# Fitting a helical minibinder to an AtuA-like domain

The site on this AtuA-like ferredoxin-fold domain-containing protein poses a problem of mixed chemistry. Its strands and a short adjoining helix present greasy side chains among charged and polar ones, so a binder must cover nonpolar surface while offering partners to any polar groups it takes out of water.

Target sequence: MSDVLLCDYAHARAGDKGNILSVAVFAYDPEHYAWLARELTVERVAGCLAHRRIGTVRRFELPNLSGLNFVVENALEGGVNASPGIDRHGKSLSYALLDLRLPAPS

Starting minibinder, 81 residues: DEEEELARKILRELVEQVKEYEEEGDEDVAKLVIKTILKAILEYMSIKVYIQLKALAKSEDEENLKAVYEILKEVEHEDHQ

Co-folded model of the target and the binder:
């Protein structure tokens, strides 16, 4: 009943090098940071990539930016028909995260 | 000044992340992470905050602050051409 889309509450930016992916996610409103940190867990991020043989997912809290940063190892390897030499995977993860439905902040 | 205080807190967070990854031997990961965060700041927050971060990082002689400052310069260079 009270699910919302992450994209309505946060912005995401991805970067990659080799098979490592970094995704920063900033809540638009600092008031929603606590909600973001509570709901956007490593488990949910790993779930977005369940179709791939990813390595470790790590999360870092950035409270002064009202945001989180995720590091995904082996993010650009594995999976059926992985795209070679393109940073399209980075865009896919940020889009997948932004399409997440989460319990509403309040 | 609220923007300066915020920039100082953010800089401390970035330095802590650099230290954590460097202690694990993942210097390339540290650079990627900091670069991604700095680009997000420039794109989706205030350029004033970005400029304050750069000034604070430049004014210090600590090794980790120098690393952050070099990444700040790389991000700025990429944005200007």

All structures here are predictions, and every binding outcome is computed from them rather than measured. Each design makes substitutions in the parent sequence, meaning the best binder so far. Initially, binder helix 1 lies along the target from R58 to L65, while helix 2 crosses its strands.

## 1. E13D and Y21M

With E13D and Y21M, predicted binding holds steady versus the parent sequence. The shorter D13 keeps a hydrogen bond to target N64 but gives up glutamate's backbone bond and surrounding packing. M21 rests against target F60, as tyrosine does. Neither substitution is carried forward.

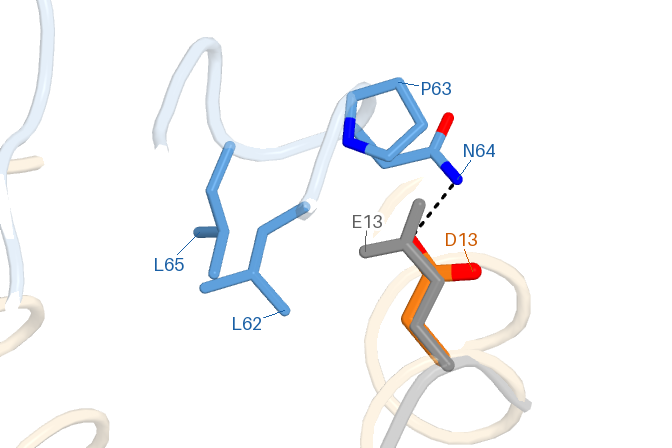
E13D beside target L62 through L65, with the old side chain gray, the new one orange and target residues blue. Here and below, any dashes link polar atoms that lie close in one sampled model; the text counts only contacts that most of the models share.

## 2. I10S and L32Y

I10S with L32Y is likely very detrimental to binding. In the parent sequence, I10 touches target L65, and L32 fits against the target strand at G15 through K17. The new design has no reliable placement, so lost nonpolar contact and crowding by tyrosine are only possible explanations. Both substitutions are dropped.

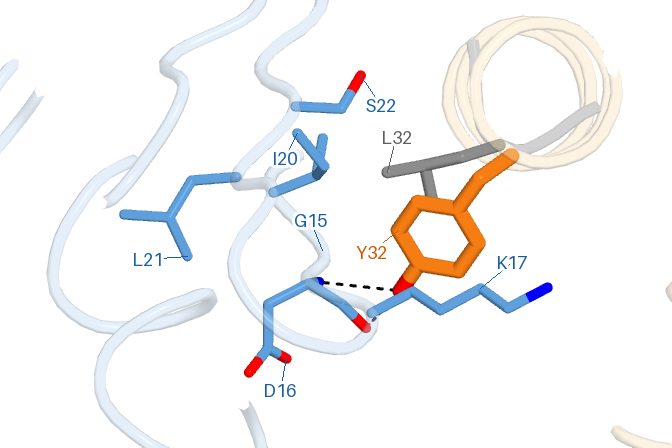
L32Y near target G15, D16, K17, I20 and S22.

## 3. E13S and L32M

In this binder, E13S with L32M reduces predicted binding. M32 retains leucine's neighbors, whereas S13 touches target L65 but loses the hydrogen bonds to N64. That points toward position 13, although the pair cannot establish the cause. The parent sequence stays.

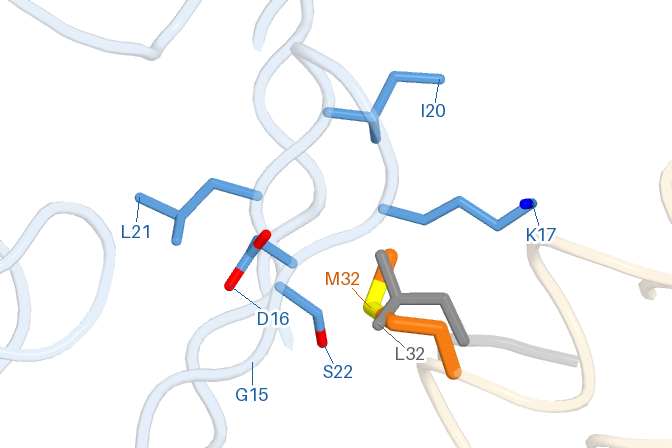
L32M near target G15, D16, K17, I20 and S22.

## 4. K9R and Y21E

K9R with Y21E is predicted to preserve affinity. R9 adds a hydrogen bond to target N64, and E21 trades contact with target F60 for a salt bridge to R58. Polar pairings compete with water, which may explain the lack of net gain. Neither is kept.

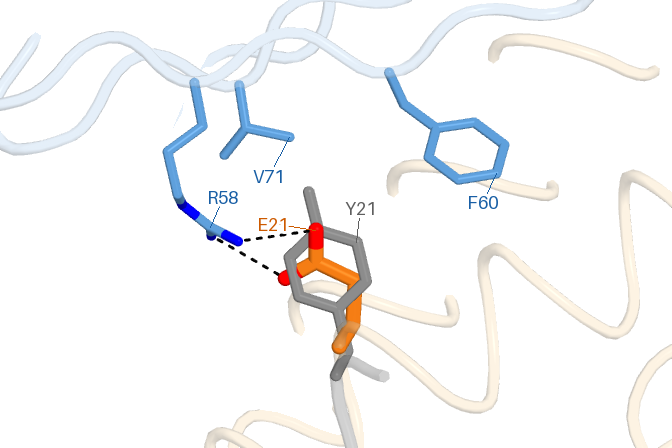
Y21E with target R58, F60 and V71.

## 5. I10E

With I10E, computed binding deteriorates. E10 still reaches target L65, but now places a charge beside a greasy side chain. Binder E13 also loses its contact with target L62 and its bond to the N64 backbone. This spot appears to suit a nonpolar residue, and isoleucine stays.

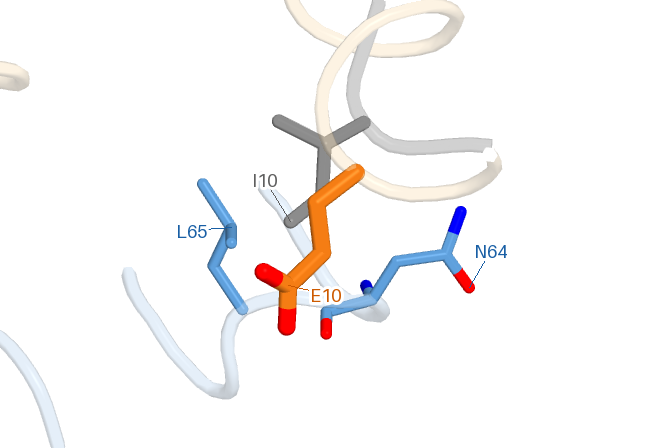
I10E beside target N64 and L65.

## 6. Q17F

Q17F is likely neutral for binding. Phenylalanine meets target F60 just as glutamine does, suggesting that an aromatic partner alone adds little here. Elsewhere, binder T36 gains a hydrogen bond to target S22, and binder D28 leaves target K17. Glutamine is retained.

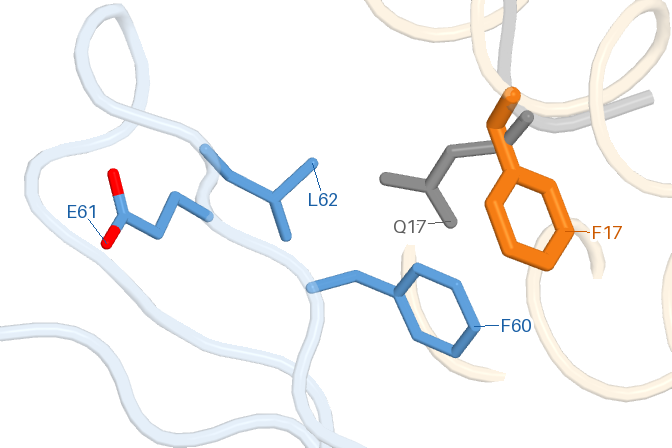
Q17F with target F60, E61 and L62.

## 7. T36A

T36A sharply reduces predicted binding. Threonine nestles against target R13, A14 and S22, while the alanine design yields no dependable complex to inspect. Alanine removes both a hydroxyl and a methyl group, plausibly leaving a gap against the strands. It is discarded.

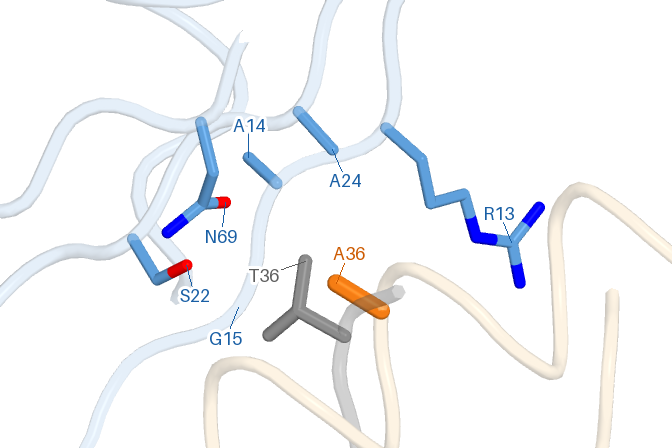
T36A among target R13, A14, G15 and S22.

## 8. L32D and Y44K

L32D with Y44K is predicted to reduce affinity greatly. D32 hydrogen bonds to target S22 but sheds most of leucine's packing. K44 leaves target H11 for F26 and the backbone of A27 and L65. The new hydrogen bonds probably cannot repay the lost fit and the cost of partly burying charges. Both are dropped.

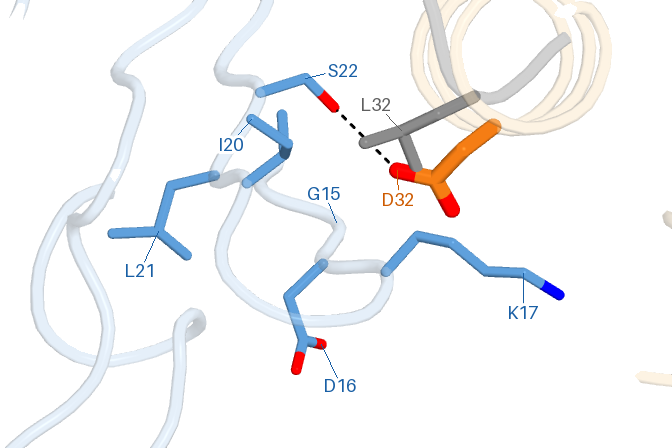
L32D near target G15, D16, K17, I20 and S22.

## 9. E24L and V29G

With E24L and V29G, modelled binding weakens. L24 cannot form glutamate's salt bridge to target R58. G29 only grazes target I20, where valine covers I20 and V71, and glycine may also loosen the helix. Either substitution could be responsible, and neither is kept.

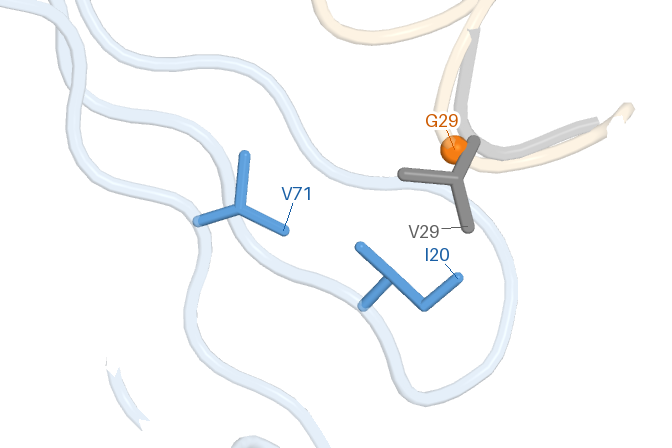
V29G opposite target I20 and V71.

## 10. E13F and D28E

E13F with D28E is likely detrimental to binding. F13 leans on target L62, but its ring cannot reproduce the hydrogen bonds to N64. E28 gains a salt bridge to target K17, apparently too little to compensate. The parent sequence stands.

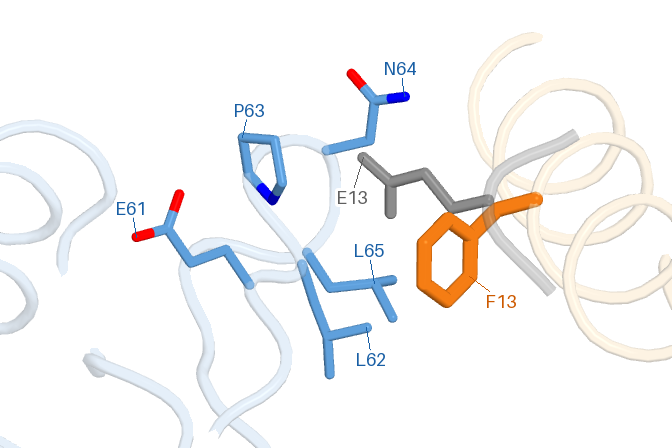
E13F beside target E61 through L65.

## 11. E13S

On its own, E13S reduces expected binding. Serine scarcely reaches target L62 and N64, the hydrogen bonds to N64 vanish, and binder Q17 loses touch with target F60. This isolates a substitution from design 3 and suggests that a small hydroxyl is a poor replacement for the carboxylate. It is not retained.

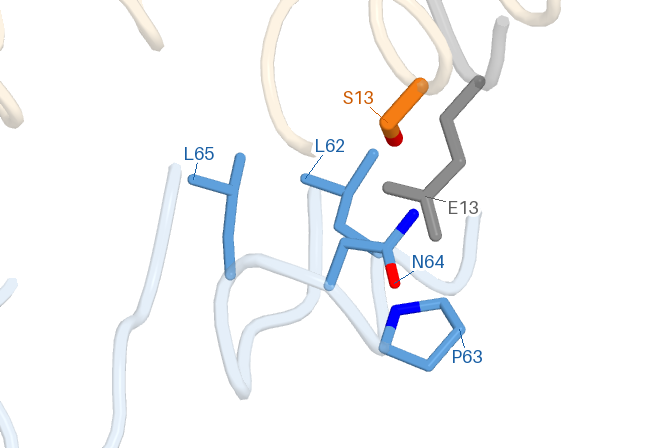
E13S beside target L62 through L65.

## 12. Y21M and G25Y

Y21M with G25Y is predicted to enhance affinity. Glycine in the binder's loop has no steady partner, but Y25 lies against target I20, V71 and E73 and hydrogen bonds to E73. Tyrosine suits such a mixed patch, offering a ring to the nonpolar residues and a hydroxyl to the acid.

M21 maintains contact with target F60. Since Y21M also appears in the neutral design 1, Y25 is the likelier contributor, though it is not tested alone here. Both enter the parent sequence.

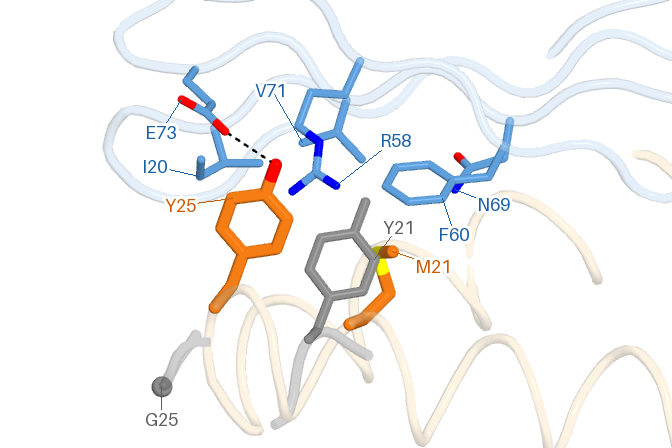
Y21M and G25Y with target I20, F60, V71 and E73.

## 13. V33I and T36I

With V33I and T36I, predicted binding improves. I33 settles against target V71, which valine only brushes. I36 keeps target R13 and A14 and exchanges S22 for G15. Read alongside T36A, this suggests that position 36 needs bulk more than a hydroxyl, although the gain belongs to the pair. Both are carried forward.

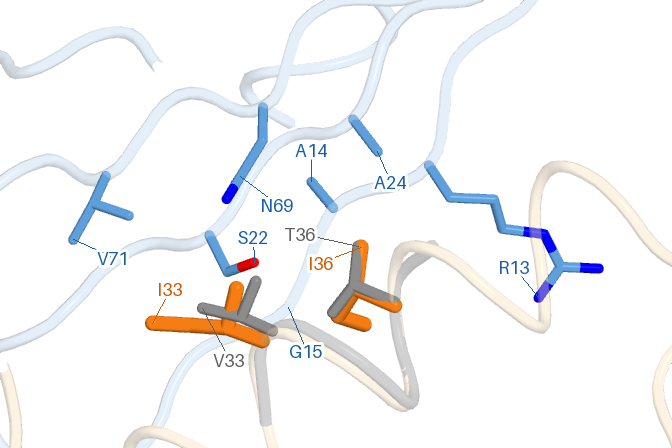
V33I and T36I with target R13, A14, G15, S22 and V71.

## 14. E13D

Relative to the current parent sequence, E13D is likely beneficial for binding. Here glutamate bonds to the backbone of target N64 and L65, whereas aspartate engages both the backbone and side chain of N64. New hydrogen bonds also join the binder's K9 backbone to target N64, and binder Q17 to the target's E61 backbone.

The shorter acid may let helix 1 sit more favorably. The same substitution is part of a neutral pair in design 1, so its value seems to depend on context. D13 is kept.

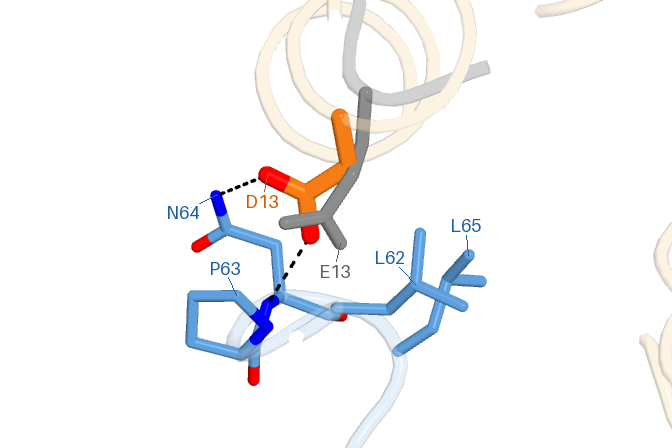
E13D beside target L62 through L65.

## 15. Y44S and M45Y

In this binder, Y44S with M45Y lowers computed binding. S44 hydrogen bonds to target H11 but lacks the ring that covers H11 and Y28. Position 45 goes from no steady contact to merely skimming target L65. Lost packing or a poorly accommodated Y45 could explain the decline, and both substitutions are dropped.

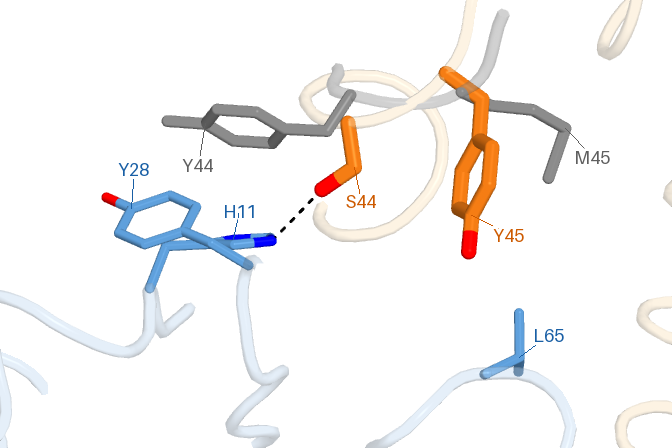
Y44S and M45Y with target H11, Y28 and L65.

## 16. K9A and A40L

K9A with A40L is predicted to reduce affinity. A9 still touches target N64 but loses the backbone hydrogen bond. L40 extends beyond target F26 to H11, A12, R13 and A24. Touching more residues need not mean fitting better, and the loss at position 9 may outweigh any gain. Neither is kept.

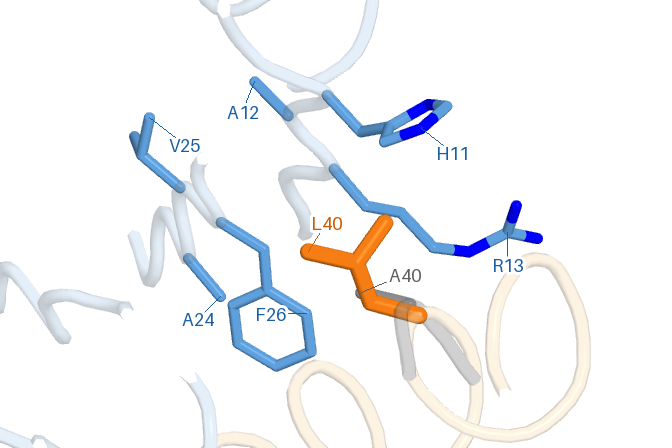
A40L among target H11, A12, R13, A24 and F26.

## 17. A40L and Y44S

With A40L and Y44S, predicted binding holds steady. L40 again spreads across the target strands, while S44 touches target H11 but loses Y28. Each substitution appears earlier in a losing pair. Perhaps the larger leucine complements the smaller serine, or perhaps their earlier partners cause those losses; the contacts do not settle it. The parent sequence stays.

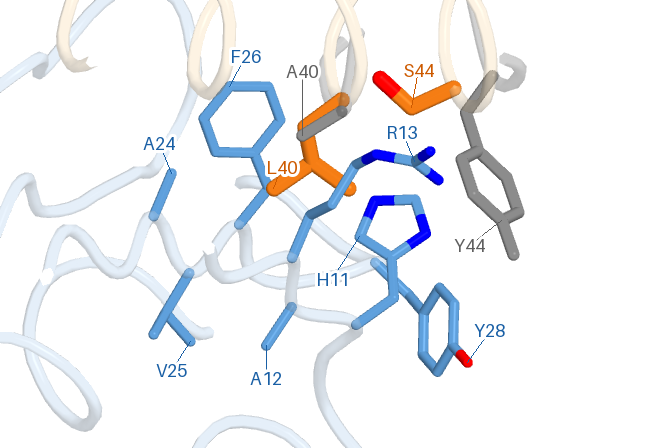
A40L and Y44S with target H11, R13, F26 and Y28.

## What this target wants

The best binder is design 14, which carries E13D, Y21M, G25Y, V33I and T36I. It is predicted to bind far better than the start, with a confidently modelled interface.

Final sequence: DEEEELARKILRDLVEQVKEMEEEYDEDVAKLIIKIILKAILEYMSIKVYIQLKALAKSEDEENLKAVYEILKEVEHEDHQ

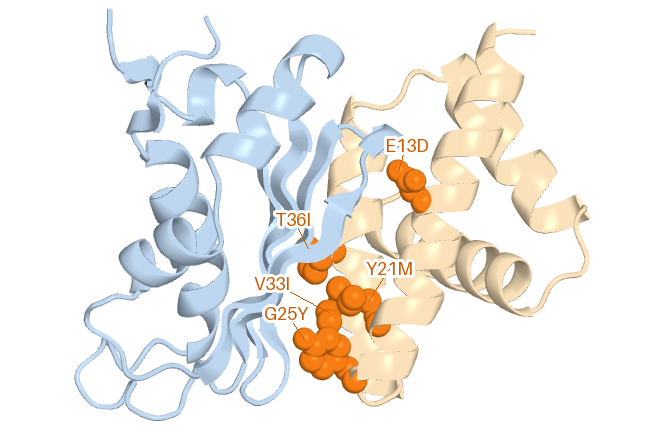
The final complex, with the target pale blue, the binder pale orange and side chains that differ from the start as orange spheres.

On binder helix 1, the predictions favor an acid at position 13 to hydrogen bond with target N64, preferably aspartate in the final context, and a nonpolar residue at position 10 against target L65. Positions 17 and 21 are more tolerant. In the loop, the favored designs place tyrosine at 25, spanning target I20, V71 and E73.

On helix 2, they favor aliphatic side chains against the strands: V29, L32, I33 and I36. Binder I37 and I41 add packing and E43 pairs with target R13, but these are untested.

The predictions argue against serine at 13, an acid at 10 and alanine at 36. Evidence from pairs also discourages phenylalanine at 13, aspartate or tyrosine at 32, and removing V29 together with the binder's E24 salt bridge to target R58. Overall, they favor close nonpolar fit supported by well-placed hydrogen bonds, while designs that add salt bridges show no net gain.